# Reviewing an antibody Fv against a Paraglaciecola isomerase

A lysine set between an aspartate and a glutamate on one helix marked this site on 5-carboxymethyl-2-hydroxymuconate isomerase from Paraglaciecola. All structures and effects on binding described here came from computation, with none measured experimentally.

Target sequence: MPHCIIEYSKTLENKLSIKELVSLVHGSVFASELFDESSIKTRAIEFTHYQTGLSDSPFIHITLKILQGRDHQQKKDLTKLVSDKVSEFLQPPVSLTIEVVDIEKVSYKKRVIE

Starting Fv: VH: QVQLVQSGAEVKKPGASVKVSCKASGYNFDYYDLNWVRQAPGQGLEWMGWIYAFLGKTNYAQKVQGRVTMTADTSTSTAYMDLRSLRSDDTAVYYCARSRVMINGVYIRGLNVWGQGTTVTVSS VL: DIVMTQTPLSLSVTPGQPASISCKSSQSLVDSDGDTYFYWYLQKPGQPPQLLIYEVSKRFSGVPDRFSGSGSGTDFTLKISRVEAEDVGIYYCMQNLQLPYTFGQGTKVEIK

Predicted starting complex, target first:
Amino acid sequence: MPHCIIEYSKTLENKLSIKELVSLVHGSVFASELFDESSIKTRAIEFTHYQTGLSDSPFIHITLKILQGRDHQQKKDLTKLVSDKVSEFLQPPVSLTIEVVDIEKVSYKKRVIE
Amino acid sequence: QVQLVQSGAEVKKPGASVKVSCKASGYNFDYYDLNWVRQAPGQGLEWMGWIYAFLGKTNYAQKVQGRVTMTADTSTSTAYMDLRSLRSDDTAVYYCARSRVMINGVYIRGLNVWGQGTTVTVSS
Amino acid sequence: DIVMTQTPLSLSVTPGQPASISCKSSQSLVDSDGDTYFYWYLQKPGQPPQLLIYEVSKRFSGVPDRFSGSGSGTDFTLKISRVEAEDVGIYYCMQNLQLPYTFGQGTKVEIK
Repeated sequence: MPHCIIEYSKTLENKLSIKELVSLVHGSVFASELFDESSIKTRAIEFTHYQTGLSDSPFIHITLKILQGRDHQQKKDLTKLVSDKVSEFLQPPVSLTIEVVDIEKVSYKKRVIE
Repeated sequence: QVQLVQSGAEVKKPGASVKVSCKASGYNFDYYDLNWVRQAPGQGLEWMGWIYAFLGKTNYAQKVQGRVTMTADTSTSTAYMDLRSLRSDDTAVYYCARSRVMINGVYIRGLNVWGQGTTVTVSS
Repeated sequence: DIVMTQTPLSLSVTPGQPASISCKSSQSLVDSDGDTYFYWYLQKPGQPPQLLIYEVSKRFSGVPDRFSGSGSGTDFTLKISRVEAEDVGIYYCMQNLQLPYTFGQGTKVEIK
């Protein structure tokens, strides 16, 4: 149920491993102890065309889509944990932003096909 | 019942190496930072570095850069700190400590659980 | 490196009396989101350090309410309202805003 979506500037592929970034975000969300690991789905998508302010500095934006019902303090601390873990592996300049988005419970369906 | 249990005391001569172990239990070892902090006799605390076991990524304090290697064995939930080319001023108690955890939904960034310490004595 | 400076380095206190320890950092410990990465630790004789206060003023689980932390930016204070025999040890401030993580020199607290 946590869907962790990493949007990033393609030029960052020259400076860091995106596979490691995906694993780092995934592990950080698990380390929050808010979710079962088997329910966490993490992925990344690159952007070749972007603008960030006046300088075109590279960006990483992480959206954590989680099932509704977590309080504000838990959401804030989740973003702090992920930010701390990710930022230690980044070389400046880079804009790192993280947000939590609630998944509406009544319109969310999960089915595991085994 | 998070625990960090360290290896026993070591006596070494200058120029030798020492490898201290820290076995974790009660949490998922892979996804947390494990720090090493030392304390010379009668002195304060000195941070040496940390390892993130999941990726094997390390950061070392500049003072020990080039002489220290921190590793982790995720299959045994054990971290290791290997300090080479020992000098008398490396005589200290060496601690492992966990950081950056959430406890009951509250983020604790600081060093919240410590091992019992390992005394390393470097003398000729 | 961020230098953490504690005063006093030694403190002798009559049981039941208050104690106060100061720590100053060489630069602000506040991040861009307004969070402050400052901590107090106590090392009792023969034991590893233990966390007392995180984020300037928040008591860690199991820490008595006679311990209080305050401060902002670069200046921080730990107060013990009534010192007890079990409070004897060395108190360290610490920052982990940035690497390397750094500690103050320690303040030894003794009972008169």

H: and L: denote the binder's heavy and light chains, and unprefixed residues belong to the target. Numbering runs sequentially along each chain rather than by an antibody scheme. Each mutant was compared with its parent, the best design up to that point.

## H:Asp33 to Asn

Changing H:Asp33 to Asn in CDR-H1 was predicted to be severely damaging. The aspartate had formed a salt bridge with Lys85, which also lay close to the positive H:Arg100. The mutant had no reliable modelled pose. Removing the negative charge may have left those positive groups uncompensated.

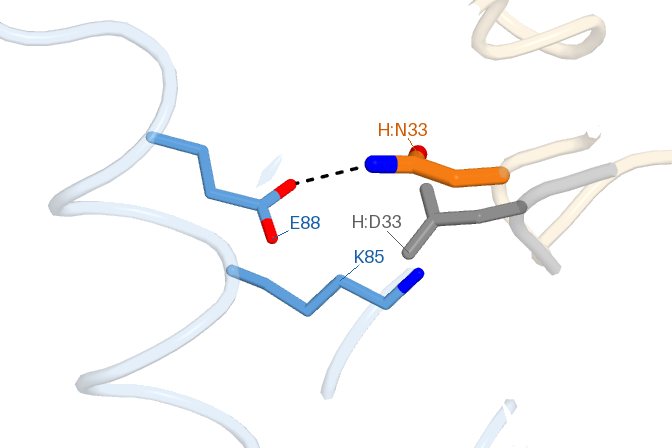
H:Asp33 to Asn near Lys85 and Glu88, with the old side chain gray, the new one orange and target residues blue. Each close-up shows one of several predicted models, with close polar atoms joined by dashes; only those that persist from model to model count as bonds in the text.

## H:Val106 to Gln and H:Tyr107 to Phe

The CDR-H3 mutant combining H:Val106 to Gln with H:Tyr107 to Phe scored below the parent. Either residue at H:106 only grazed Asp77. Phenylalanine preserved the tyrosine's packing against Asp77, Lys80, Leu81 and Asp84, but lacked the hydroxyl to hydrogen-bond with Asp84. The bond from its backbone to Asp77 also disappeared. These polar losses offered a plausible cause, although neither substitution was tested alone.

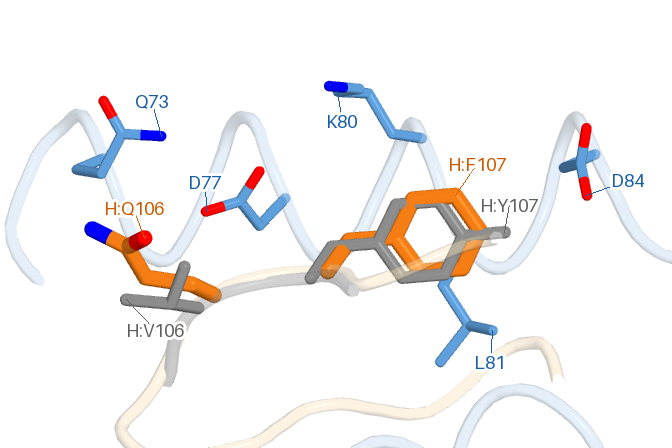
H:Tyr107 to Phe and H:Val106 to Gln, with Gln73, Asp77, Lys80, Leu81 and Asp84.

## H:Gly105 to Pro

With H:Gly105 changed to Pro, predicted binding weakened. This CDR-H3 glycine had brushed Gln73, Gln74 and Asp77. Proline reached only the latter pair, and nearby H:Met102 lost its packing on Leu81. A residue with fewer backbone conformations available may have shifted the loop.

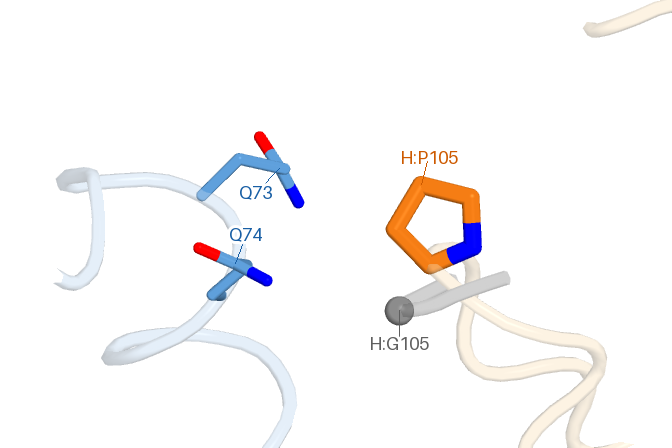
H:Gly105 to Pro beside Gln73 and Gln74.

## H:Arg109 to Leu

The H:Arg109 to Leu mutant was also predicted to bind more weakly. From CDR-H3, the arginine had packed against Asp84 and formed a salt bridge with it. Leucine, shorter and uncharged, hardly reached that residue, and H:Arg100 lost its Asp84 contacts too. The carboxylate appeared to favor a positive partner here.

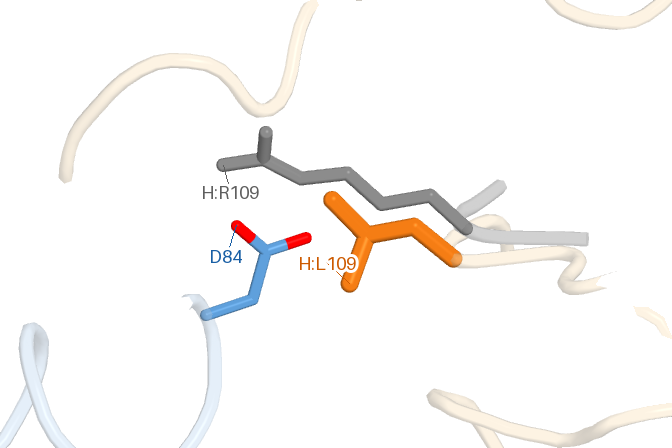
H:Arg109 to Leu near Asp84.

## H:Asp33 to Asn and H:Arg100 to Gly

Together, H:Asp33 to Asn and H:Arg100 to Gly were predicted to be advantageous, and this mutant became the parent. The CDR-H3 arginine had contacted Asp84 and formed a salt bridge with Glu88, at the price of sitting near Lys85. Glycine merely grazed Leu81. H:Asn33 replaced the aspartate's salt bridge with hydrogen bonds to Lys85 and Glu88, while H:Tyr52 gained packing on Lys85 and L:Tyr37 a hydrogen bond to Asp84.

The same asparagine had scored far below the start with the arginine present, so its effect depended on H:100. Removing the arginine probably relieved repulsion and made room for a neutral amide, which can both donate and accept hydrogen bonds. The glycine substitution was never tried alone.

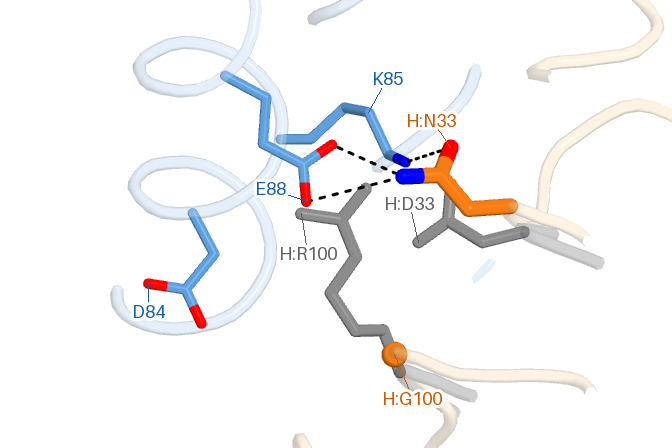
H:Arg100 to Gly and H:Asp33 to Asn, with Asp84, Lys85 and Glu88.

## H:Tyr52 to Val and H:Tyr107 to Met

Pairing H:Tyr52 to Val with H:Tyr107 to Met scored far below the new parent. In CDR-H2, H:Tyr52 had rested against Leu24, Lys85 and Phe89, while H:Tyr107 had covered the helix from Asp77 to Asp84. No dependable pose emerged for the mutant. Losing both broad rings and their hydroxyls was a likely cause, but their shares could not be separated.

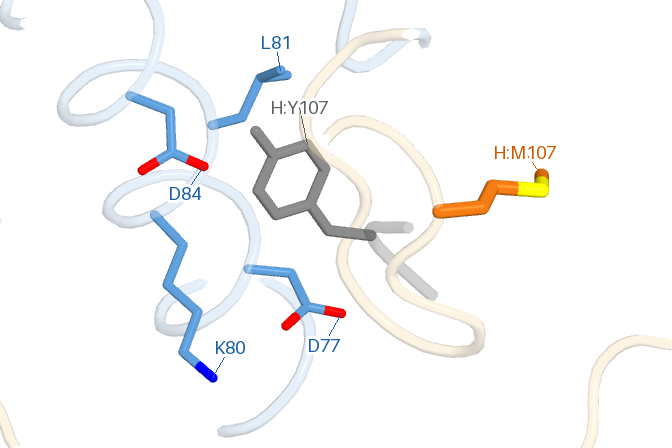
H:Tyr107 to Met, laid onto the parent's pose, with Asp77, Lys80, Leu81 and Asp84.

## L:Leu99 to Glu

The CDR-L3 substitution L:Leu99 to Glu scored above the parent and was carried forward. Neither side chain touched the target consistently, and the only other contact change was that H:Leu55 stopped packing on Glu20. The contacts did not explain the gain.

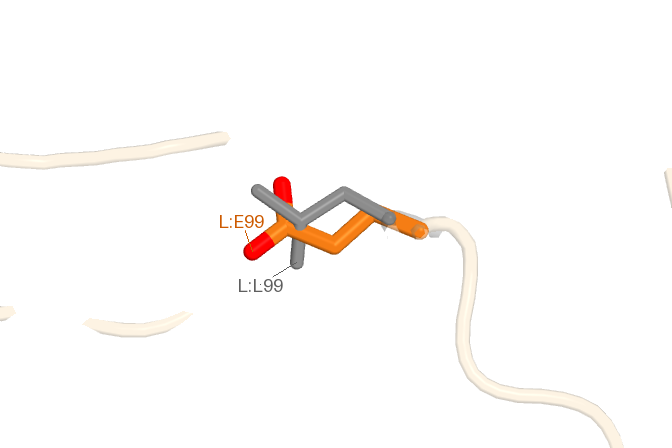
L:Leu99 to Glu, with no target residue close enough to draw.

## H:Tyr32 to His and H:Ala53 to Pro

H:Tyr32 to His with H:Ala53 to Pro was predicted to be tolerated, scoring about level with the parent, which was retained. In CDR-H1, histidine kept the packing on Ala31 but lost the tyrosine's hydrogen bond to that residue's backbone. H:53, in CDR-H2, made no lasting target contact in either form. The hydrogen bond seemed dispensable in this combination.

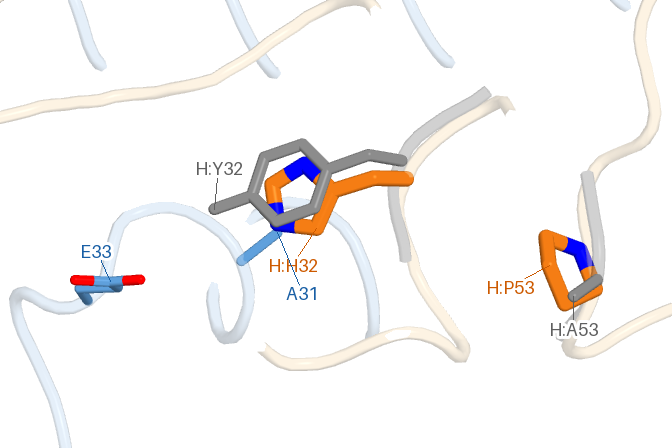
H:Tyr32 to His and H:Ala53 to Pro, with Ala31 and Glu33.

## H:Ala53 to Pro and L:Phe38 to Leu

Combining H:Ala53 to Pro with L:Phe38 to Leu left predicted binding essentially unchanged, and neither was kept. Both positions lacked steady target contacts before and after. Elsewhere, L:Tyr37 lost its bond to Asp84, while H:Arg109 moved its packing from the like-charged Lys80 to Asp84. These shifts may have offset each other.

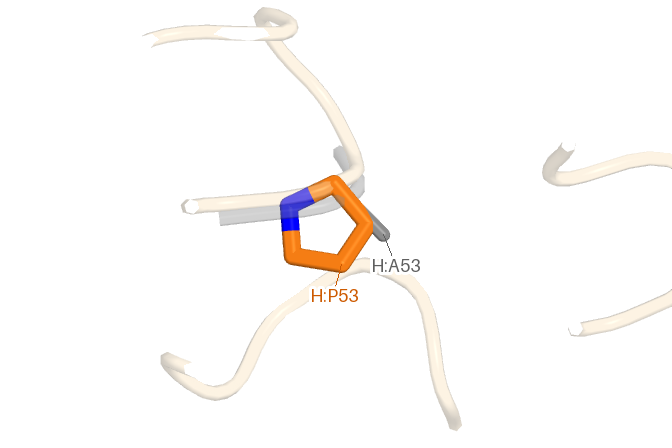
H:Ala53 to Pro, with no target residue within drawing distance.

## H:Asn28 to Thr and H:Phe54 to Asp

Weaker binding was predicted for H:Asn28 to Thr together with H:Phe54 to Asp. In CDR-H1, threonine packed on Phe30, which asparagine had only skimmed in this parent. In CDR-H2, aspartate exchanged the phenylalanine's packing on Ser23 for a hydrogen bond. The cost of shielding a carboxylate from water may have outweighed that bond, though the pairing left the cause uncertain.

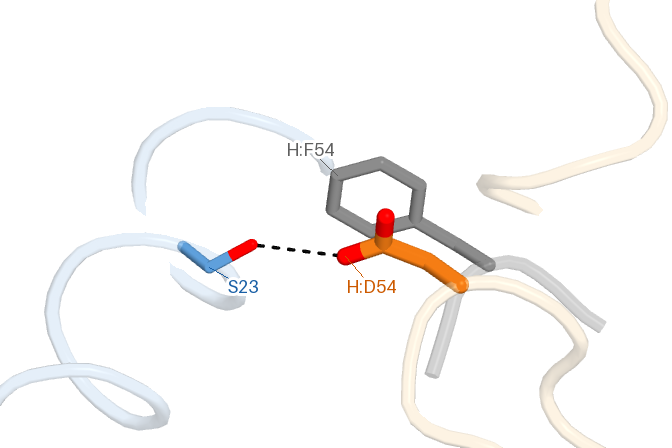
H:Phe54 to Asp beside Ser23.

## H:Gly105 to His and L:Asp35 to Gln

The mutant carrying H:Gly105 to His and L:Asp35 to Gln scored well below the parent. Histidine made only glancing contacts, while H:Met102 lost its packing on Leu34 and Leu78. In CDR-L1, glutamine packed on Lys80 and hydrogen-bonded to it, but gave up the aspartate's salt bridge. Either change could have contributed. As with proline, enlarging H:105 coincided with poorer methionine packing.

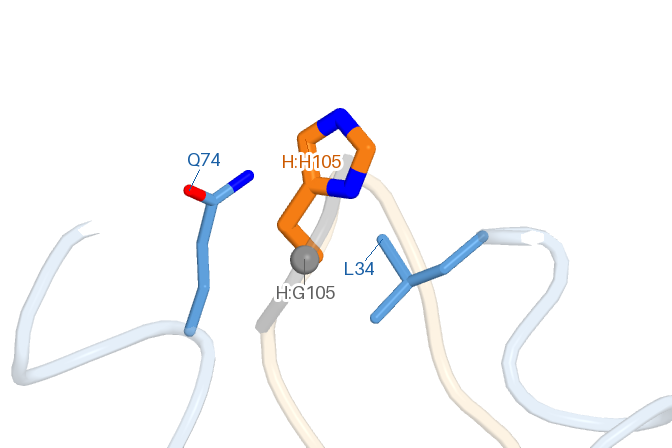
H:Gly105 to His near Leu34 and Gln74.

## H:Tyr52 to Phe and H:Met102 to Phe

H:Tyr52 to Phe plus H:Met102 to Phe was predicted to bind much more weakly. H:Phe52 kept Leu24 and Lys85 but lost Phe89. H:Met102 had nestled among Ser32, Leu34, Asp77, Leu78 and Leu81, and its replacement lost Leu34. H:Asn33 also lost its hydrogen bonds to Lys85 and Glu88. A rigid ring may have fitted less well than flexible methionine, or the missing hydroxyl may have unsettled the polar network.

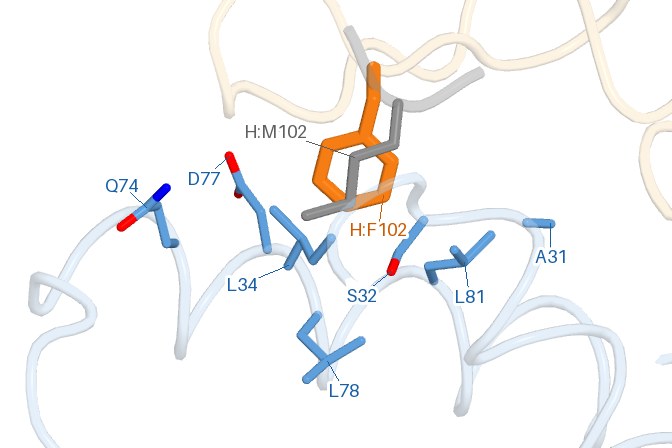
H:Met102 to Phe among Ala31, Ser32, Leu34, Gln74, Asp77, Leu78 and Leu81.

## L:Tyr37 to Asp

Replacing L:Tyr37 with Asp in CDR-L1 was predicted to be damaging. The tyrosine had hydrogen-bonded to Asp84, whereas aspartate made no stable target contact. New salt bridges from L:Asp31 and L:Asp33 to Lys80 did not compensate. A short acidic side chain was probably a poor match for the nearby carboxylate.

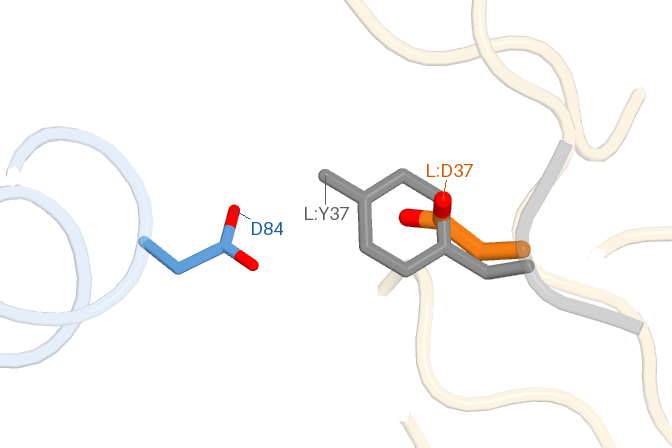
L:Tyr37 to Asp near Asp84.

## H:Lys57 to Arg and H:Val106 to Thr

H:Lys57 to Arg with H:Val106 to Thr scored about the same as the parent and was not adopted. In CDR-H2, arginine preserved the lysine's salt bridge to Glu20 and packing on Phe89, adding some packing on Glu20. Threonine, like valine, scarcely met Asp77. Both substitutions largely conserved the existing contacts.

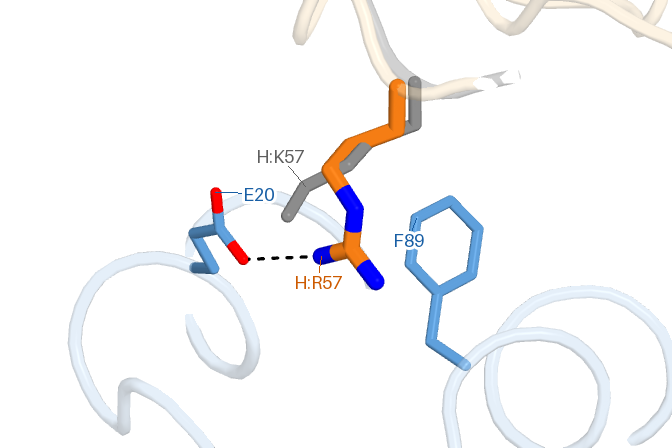
H:Lys57 to Arg with Glu20 and Phe89.

## The resulting design

The best design carried H:Asp33 to Asn, H:Arg100 to Gly and L:Leu99 to Glu. It scored above the starting Fv and had a confidently predicted interface.

Final Fv: VH: QVQLVQSGAEVKKPGASVKVSCKASGYNFDYYNLNWVRQAPGQGLEWMGWIYAFLGKTNYAQKVQGRVTMTADTSTSTAYMDLRSLRSDDTAVYYCARSGVMINGVYIRGLNVWGQGTTVTVSS VL: DIVMTQTPLSLSVTPGQPASISCKSSQSLVDSDGDTYFYWYLQKPGQPPQLLIYEVSKRFSGVPDRFSGSGSGTDFTLKISRVEAEDVGIYYCMQNLQEPYTFGQGTKVEIK

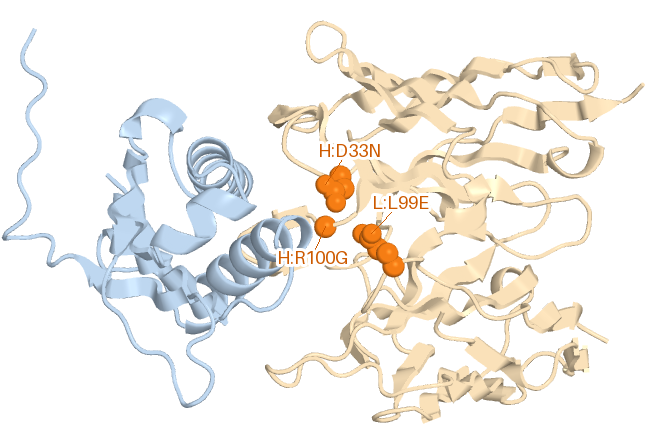
The final complex, with the target pale blue, the binder pale orange and side chains that differ from the start as orange spheres.

## What the predictions favored at this site

Around Lys85 and Glu88, the predictions favored an amide at H:33 together with glycine at H:100. Asp84 was best served by hydrogen-bond donors and positive charge, supplied by H:Tyr107, L:Tyr37 and H:Arg109. The preferred design also paired L:Asp35 with Lys80 and H:Lys57 with Glu20, where arginine appeared acceptable.

For packing, the predictions favored keeping H:Met102 among Leu34, Leu78 and Leu81, with glycine nearby at H:105. They also favored retaining H:Tyr52 against Leu24 and Phe89, and H:Phe54 against Ser23. Support for H:52, H:54, H:102, H:107 and L:35 came from paired substitutions and was therefore less certain. Glutamate was preferred at L:99 without an evident structural reason.

The changes to avoid, on these predictions, were neutralizing H:33 while H:Arg100 remained, removing Asp84's polar partners, enlarging H:Gly105 and stripping aromatic side chains from the contact surface.